Engineer: The target is a bacterial TrmH family RNA methyltransferase, with this sequence: MREERRKKIEEIYKKRDKNIIVVLEDIKDKHNAGATLRSCDALGILYVYFIFNKLETTYLPAELISSSVGSSKWLEYKIFDAKNFSNPTIACIEELKQNNFKIISSVIDENAIKLPDFKWPEKSALFLGNEAYGLSEEVLKLADYKLYIPMYGMVQSLNVAVAAGIFLYDYVAKKRFFNH

The starting nanobody is: QVQLVESGGGSVQAGGSLRLSCAASGNVRSIDIVGWFRQAPGKEREGVAALNKQLGKEYYADSVKGRFTVSLDNAKNTVYLQMNSLKPEDTALYYCAAKRYISLGGWDSPERYEYWGQGTQVTVSA

A model of the two together, with the target as the first chain:
């Protein structure tokens, strides 16, 4: 039983997409982070990076993993925080660029690329920003691509976890089904 | 970028003790999990113990619980495996392994580890 379960876990792990990394910059609400992690697991994403630019950060990915209700347990995490880095966002971006990932920012800007028109690079790092103020100036300056979800109603923005799900499903659909 | 060197292996009689060392060098700040694996002749490599540095959490195979203890010396960048009450079935080539990512669901899976040492032989005679 334990050996059979372990083999199943490793089979799923091998099939996860290692060419996309979801980066959560200063996501303060742990429920938004947790919902995003659930979408990552369900869609076969493996890697999630956390950036905490403020020292007063009150949760850890470890707490989500330890309390985990299944899905977050199967992901791999990195943390860039102010305790360990003078500029956590820059440290994260530098590591991603060293590994040939393109920096993709999610923005609320109609002059950015519309998500349906976007062709995802071979190695993609999708940045999702703070609930109140979005992505930092550093991310916006250093991004290779800026993406937005076209909106046709009264609202100008979506909850970050909902937006994450929409971006990630577009990625999976285009990569897995060639529907780009 | 990270090099791992095991030491402390050798021969001991059943009931004896050994302490294995895994010294890390290079970009050691990037390492979050250090694991110990072993491989007996004709068998698959299996997880023995692991230490998650950031979570402070220790993991043990059922076969070694209560007999083996993993610990960390941050000053020396060295992880230890204290092996007590050794049995002949503990005879194996022991490997140190490390990875950069925080994970709970795979401490004993060799495929999740990025860096490996060359191994140190432990032989337990009856």
């Amino acid at each position: 039983m334990r050996e059979e379960r372990r083999k199943k876990i490793e089979e799923i792990y091998k099939k996860r997409d290692k060419n996309i990394i979801v980066v959560l910059e200063d996501i303060k609400d742990k429920h938004n982070a947790g919902a995003t992690l659930r979408s990552c697991d369900a869609l076969g994403i493996l890697y999630v990076y956390f950036i905490f630019n403020k020292l007063e950060t009150t949760y850890l990915p470890a707490e989500l993993i330890s309390s985990s209700v299944g899905s977050s347990k199967w992901l791999e995490y990195k943390i860039f925080d102010a305790k360990n880095f003078s500029n956590p966002t820059i440290a994260c971006i530098e590591e991603l660029k060293q590994n040939n990932f393109k920096i993709i920012s999610s923005v609320i800007d109609e002059n950015a690329i519309k998500l349906p028109d976007f062709k995802w690079p071979e190695k993609s790092a999708l940045f999702l920003g703070n609930e109140a103020y979005g992505l930092s100036e550093e991310v916006l300056k250093l991004a290779d691509y800026k993406l937005y979800i076209p909106m046709y109603g009264m609202v100008q923005s979506l909850n970050v976890a909902v937006a994450a799900g929409i971006f990630l499903y577009d990625y999976v659909a285009k990569k897995r089904f060639f529907n780009h | 970028q990270v090099q791992l060197v095991e030491s402390g292996g050798g021969s001991v009689q059943a009931g004896g003790s050994l302490r294995l060392s895994c010294a890390a060098s290079g970009n050691v700040r990037s390492i979050d999990i250090v694991g110990w694996f072993r491989q007996a002749p004709g068998k698959e490599r299996e997880g023995v113990a692991a230490l998650n540095k950031q979570l402070g959490k220790e993991y043990y195979a059922d076969s070694v619980k209560g007999r083996f203890t993993v610990s960390l010396d941050n000053a020396k960048n060295t992880v230890y495996l204290q092996m007590n009450s050794l049995k002949p079935e503990d005879t194996a080539l022991y490997y140190c392994a490390a990875k950069r990512y925080i994970s709970l669901g795979g401490w004993d899976s060799p495929e999740r580890y990025e860096y490996w040492g060359q191994g140190t032989q432990v032989t337990v005679s009856a």

Analyst: All structures and binding effects here are computed by a model, not measured.

Engineer: Numbering sequentially along each chain, what does Y101F+G105N do in the binder's CDR3?

Analyst: Predicted affinity is essentially unchanged, so the starting design remains the reference. Phe101 lies against the target's Tyr47, Tyr49, Glu76 and Lys78, as Tyr101 does, but loses the hydrogen bond to Tyr49. Asn105 rests on the target's Lys73 without glycine's backbone hydrogen bond. The ring at 101 seems to matter more than its hydroxyl.

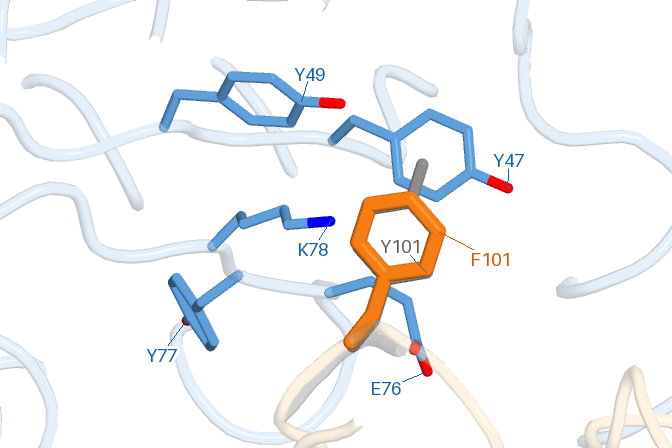
Y101F beside target Tyr47, Tyr49, Glu76 and Lys78, with the old side chain gray, the new one orange and target residues blue. Throughout, dashed lines are the polar contacts of just the one model drawn; the text counts only contacts that most of the models share.

Engineer: What about L55F+S103K?

Analyst: The pair is predicted to destabilize the complex severely and is dropped. In the reference, Leu55 in CDR2 touches the target's Ala62, and Ser103 in CDR3 hydrogen-bonds to the target's Glu76. The variant cannot be placed reliably, so its contacts are unknown. Lysine might seem a natural partner for glutamate, but it may be too long here, or the bulkier Phe55 may interfere.

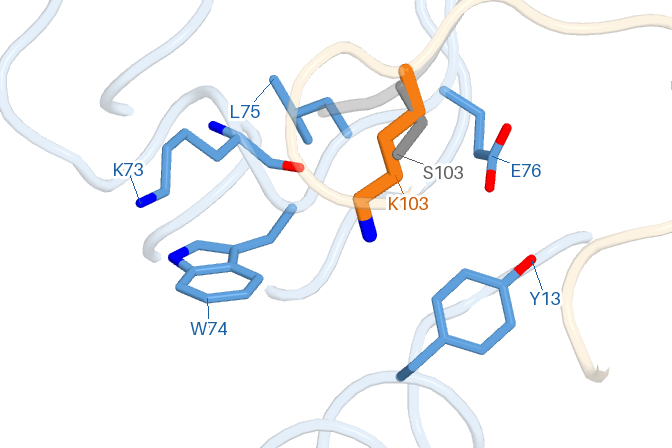
S103K near target Tyr13, Lys73, Trp74, Leu75 and Glu76.

Engineer: How does R29N+R112I fare?

Analyst: Predicted affinity decreases, and the reference stays. The binder's Arg29, in CDR1, has no consistent contact to lose. Its Arg112, in CDR3, forms salt bridges with the target's Glu10 and Glu76 and leans on Tyr13. Isoleucine cannot make salt bridges, which is the likelier explanation, though the variant's binding mode is uncertain.

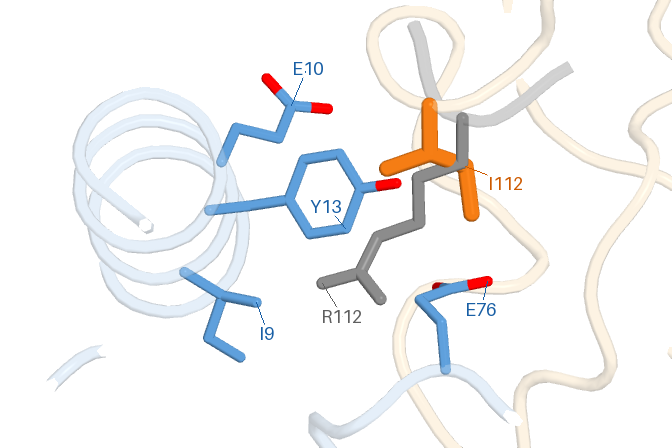
R112I near target Ile9, Glu10, Tyr13 and Glu76.

Engineer: And E111D+R112G?

Analyst: This is predicted to diminish binding and is not kept. Aspartate shortens the binder side chain that meets the target's Lys14, while glycine removes both the charge and the bulk of Arg112. No dependable structure emerges, so the two effects cannot be separated.

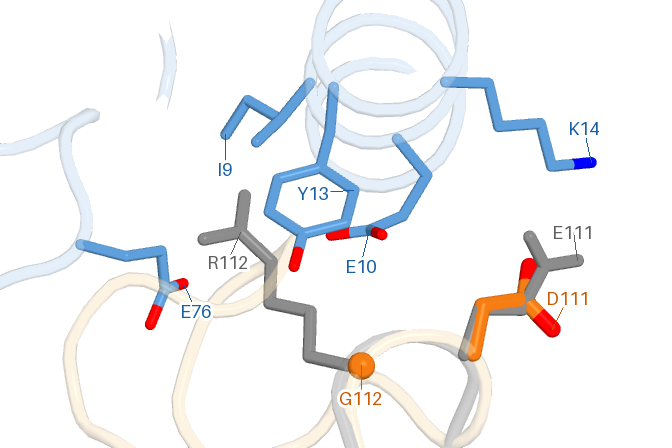
E111D+R112G laid onto the earlier design's pose, near target Ile9, Glu10, Tyr13, Lys14 and Glu76.

Engineer: What happens with L104I+R112M?

Analyst: Predicted affinity holds about level, and the reference stands. Met112 gives up the salt bridges but still lies against the target's Tyr13. Ile104, also in CDR3, keeps leucine's contact with the target's Ile65 and adds Ser66 and Lys73. Methionine's long, flexible chain may partly stand in for arginine's, or the added packing may offset the loss. Either way, a charge at 112 is not indispensable in this combination.

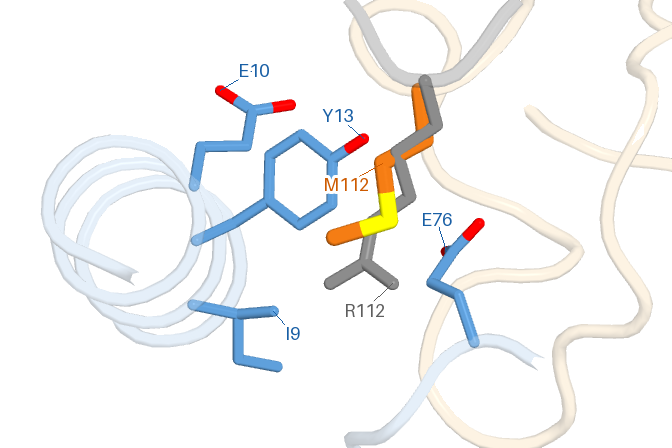
R112M near target Ile9, Glu10, Tyr13 and Glu76.

Engineer: What does E58T+E111V do?

Analyst: Predicted affinity increases greatly, making this the new reference. Binder position 58, in CDR2, has no persistent target contact before or after. Where Glu111 meets only Lys14, Val111 nestles against the target's Glu10, Tyr13 and Lys14. The binder's Leu104 also trades the target's Ile65 for Pro61, Ala62 and Ser72.

A plausible reading is that this helix offers a greasy patch, built from a tyrosine ring and the carbon stems of charged residues, which suits valine. Both substitutions also remove negative charge, so Thr58 may contribute.

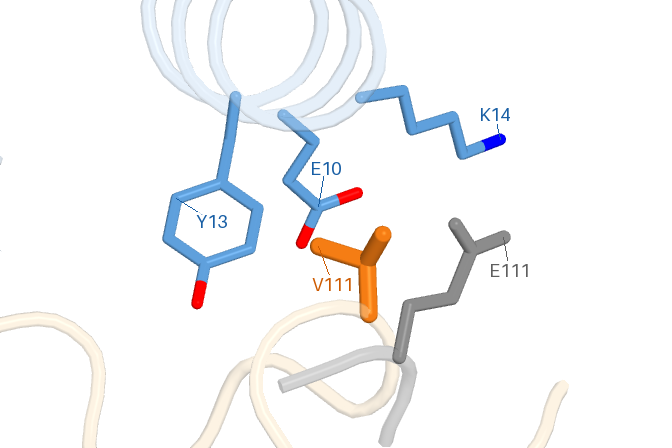
E111V beside target Glu10, Tyr13 and Lys14.

Engineer: How about I102S+S103E on that background?

Analyst: A large predicted loss of affinity rules it out. In the reference, the binder's Ile102 pairs backbone to backbone with the target's Tyr77, and its side chain covers Tyr77 and Ile79. Serine would remove most of that nonpolar cover, while Glu103 would put a negative charge where serine hydrogen-bonds to the target's Glu76. These are inferences, since the variant has no trustworthy placement.

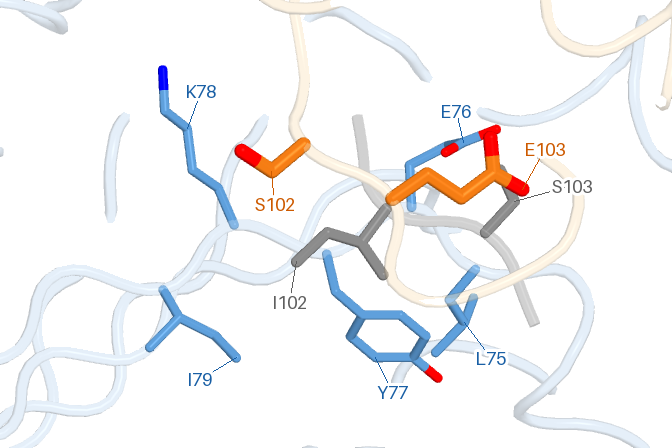
I102S+S103E along target Leu75, Glu76, Tyr77, Lys78 and Ile79.

Engineer: What comes of D32S+S109I?

Analyst: It is predicted to stabilize the complex and becomes the reference. The binder's Ser109, in CDR3, hydrogen-bonds to the target's Glu10; Ile109 instead lies against both Arg6 and Glu10. The binder's Leu104 also regains the target's Ile65. Nonpolar contact along this helix may be worth more than an exposed hydrogen bond. Position 32, in CDR1, stays clear of the target, but an indirect effect cannot be excluded.

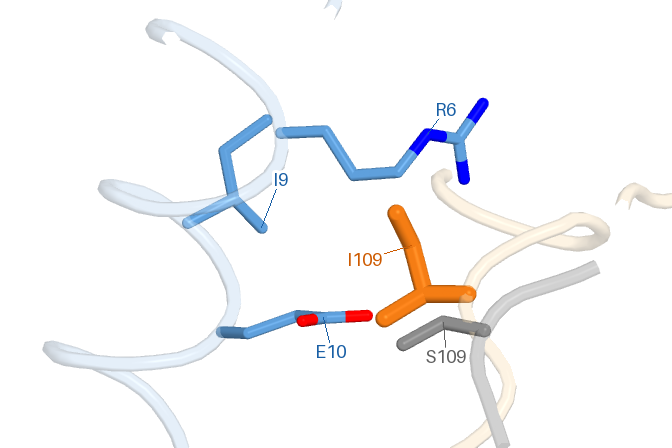
S109I beside target Arg6, Ile9 and Glu10.

Engineer: And G105L+D108G, both in CDR3?

Analyst: Predicted affinity decreases sharply, so the reference is retained. Gly105 only grazes the target's Lys73, whereas Leu105 presses on Lys73 and Trp74. Binder position 108 makes no lasting contact in either form. Despite the added packing, the binder's Arg112 loses a hydrogen bond it now makes to the target's Leu75 backbone. Either substitution could be disturbing the loop's shape.

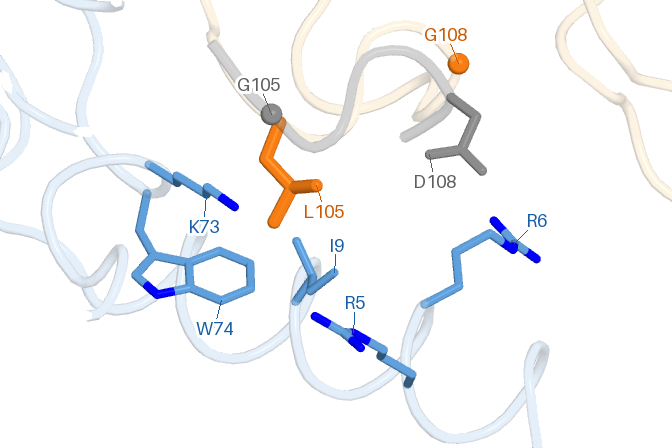
G105L+D108G near target Arg5, Arg6, Ile9, Lys73 and Trp74.

Engineer: What is the result of Y101F+R112L?

Analyst: It is predicted to diminish binding strongly and is discarded. Phe101 keeps the same neighbors as tyrosine. The reference's Arg112, however, lies against the target's Tyr13 and Trp74, hydrogen-bonds to the backbones of Lys73 and Leu75, and forms a salt bridge with Glu76. Leu112 merely touches Tyr13 and Glu76, and the binder shifts position. Since Y101F is tolerated in the first step, losing this polar network is the more probable cause.

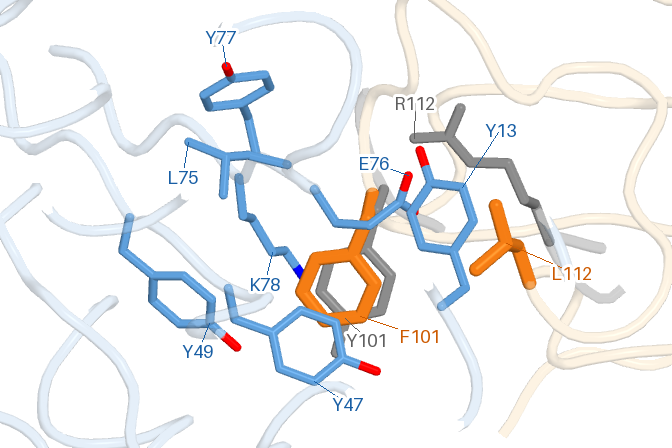
Y101F+R112L near target Tyr13, Tyr47, Tyr49, Leu75, Glu76, Tyr77 and Lys78.

Engineer: What about G105I+G106M?

Analyst: The complex is predicted to be much less stable, and neither substitution is kept. These CDR3 glycines only skim the target's Lys73 and Trp74. Ile105 contacts both of those plus Ile9, and Met106 reaches the target's Arg2, Arg5, Arg6 and Ile9. Meanwhile, the binder's Ile102 loses its packing against the target's Tyr77, and Val111 loses Lys14. The extra bulk may pull the loop off its established contacts, or the turn may need glycine's backbone freedom.

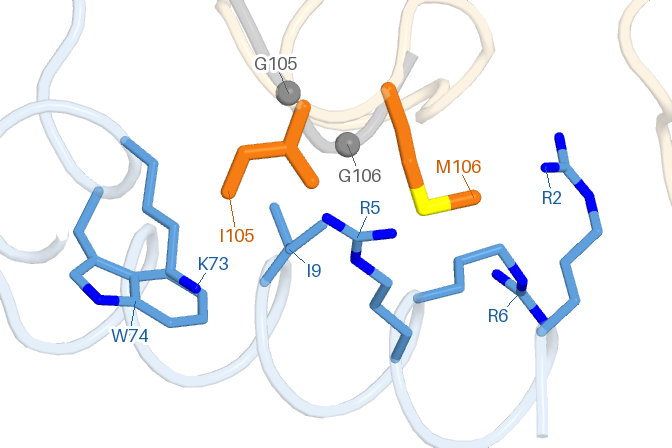
G105I+G106M near target Arg2, Arg5, Arg6, Ile9, Lys73 and Trp74.

Engineer: How does G105Q+R112I compare?

Analyst: Predicted affinity decreases, leaving the reference in place. Gln105 hydrogen-bonds to the target's Arg5 and touches Ile9 and Lys73, but of arginine's partners Ile112 retains only Tyr13. The binder moves, and its Val111 leaves the target's Tyr13 and Lys14. This fits the idea that Arg112 helps hold the loop in position, though Gln105 may share responsibility.

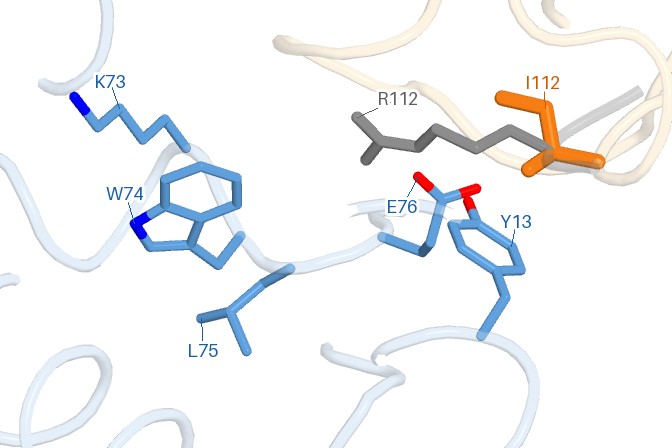
R112I near target Tyr13, Lys73, Trp74, Leu75 and Glu76.

Engineer: And I102F+G105R?

Analyst: That pair is predicted to destabilize the complex and is set aside. Phe102 keeps isoleucine's backbone pairing and its contacts with the target's Tyr77 and Ile79, and adds Ile65. Arg105 makes a backbone hydrogen bond to the target's Lys73 and rests against Lys73 and Trp74. The binder's Val111 loses the target's Tyr13, but otherwise the contacts do little to explain the decline.

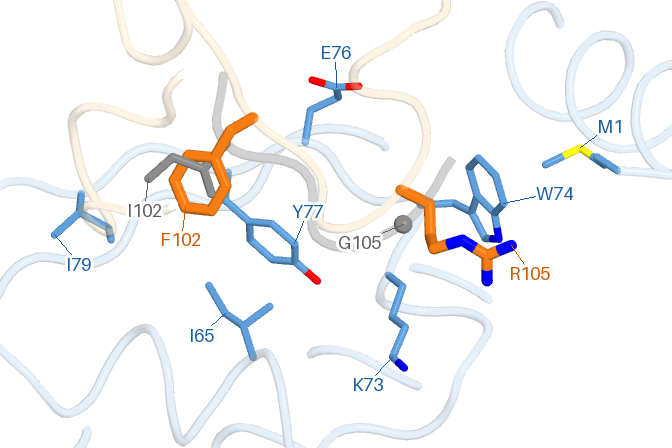
I102F+G105R near target Met1, Ile65, Lys73, Trp74, Glu76, Tyr77 and Ile79.

Engineer: What does L55V+V111R do?

Analyst: Predicted affinity falls steeply, so the reference is unchanged. The shorter Val55 no longer reaches the target's Ala62. Arg111 gives up valine's packing against the target's Glu10, Tyr13 and Lys14, and brings a positive charge close to that lysine. Lost packing plus repulsion is a reasonable explanation, although this step does not isolate position 111.

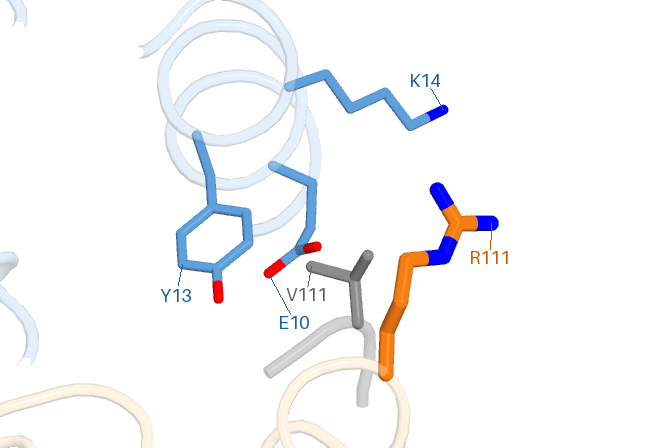
V111R beside target Glu10, Tyr13 and Lys14.

Engineer: How about I33M+I109L?

Analyst: It is predicted to boost binding and becomes the reference. Leu109 keeps isoleucine's contacts with the target's Arg6 and Glu10 and also reaches Trp74, perhaps because it branches farther from the backbone. Position 33, in CDR1, has no regular target contact with either residue. In CDR2, Gln54 and Leu55 now meet the target's Ile79, with Gln54 hydrogen-bonding to its backbone. Met33 might assist that by reshaping the neighboring loops, but the credit cannot be divided.

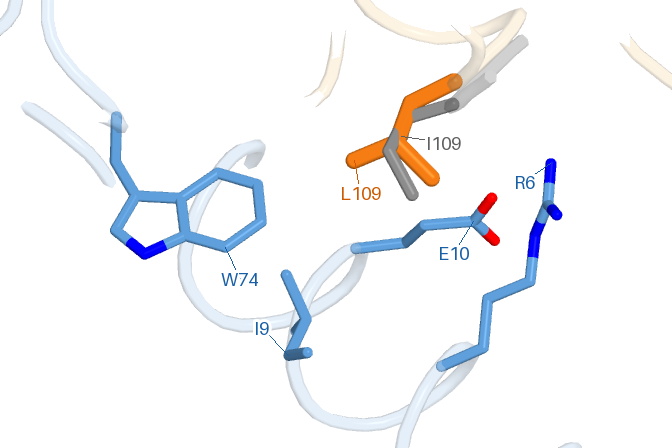
I109L beside target Arg6, Ile9, Glu10 and Trp74.

Engineer: Which design is best overall?

Analyst: This latest reference, which carries D32S+I33M+E58T+S109L+E111V. Its interface is modelled with confidence, and its predicted affinity is far above the starting design's.

Its sequence is: QVQLVESGGGSVQAGGSLRLSCAASGNVRSISMVGWFRQAPGKEREGVAALNKQLGKTYYADSVKGRFTVSLDNAKNTVYLQMNSLKPEDTALYYCAAKRYISLGGWDLPVRYEYWGQGTQVTVSA

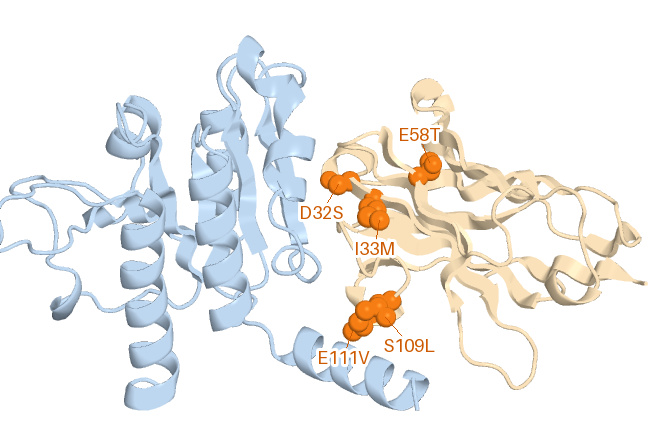
The whole final complex, with the target pale blue, the binder pale orange and the side chains that differ from the start as orange spheres.

Engineer: So what does this target want from a binder?

Analyst: The predictions favor a CDR3 that grips both a strand and a helix. On the strand side, that means an aromatic ring at binder position 101 against the target's Tyr47 and Tyr49, and Ile102 pairing with Tyr77. The binder's Lys99, Ser103 and Arg112 supply polar partners for the target's Glu76, with Arg112 also bonding to nearby backbone. An aliphatic residue at 104 covers the target's Ile65, while Gln54 and Leu55 from CDR2 meet Ile79.

On the helix side, they favor nonpolar side chains despite the target's charged surface: leucine at binder position 109 against Arg6, Glu10 and nearby Trp74, and valine at 111 against Glu10, Tyr13 and Lys14.

They argue against charged residues at 103 or 111, serine at 102, and isoleucine, leucine or glycine at 112, where only methionine is tolerated as a replacement. Glycine looks safest at 105 and 106: asparagine at 105 is accepted, but designs with bulkier residues there lose predicted affinity even as they add contacts. Because every step pairs substitutions, each single-position preference remains an inference.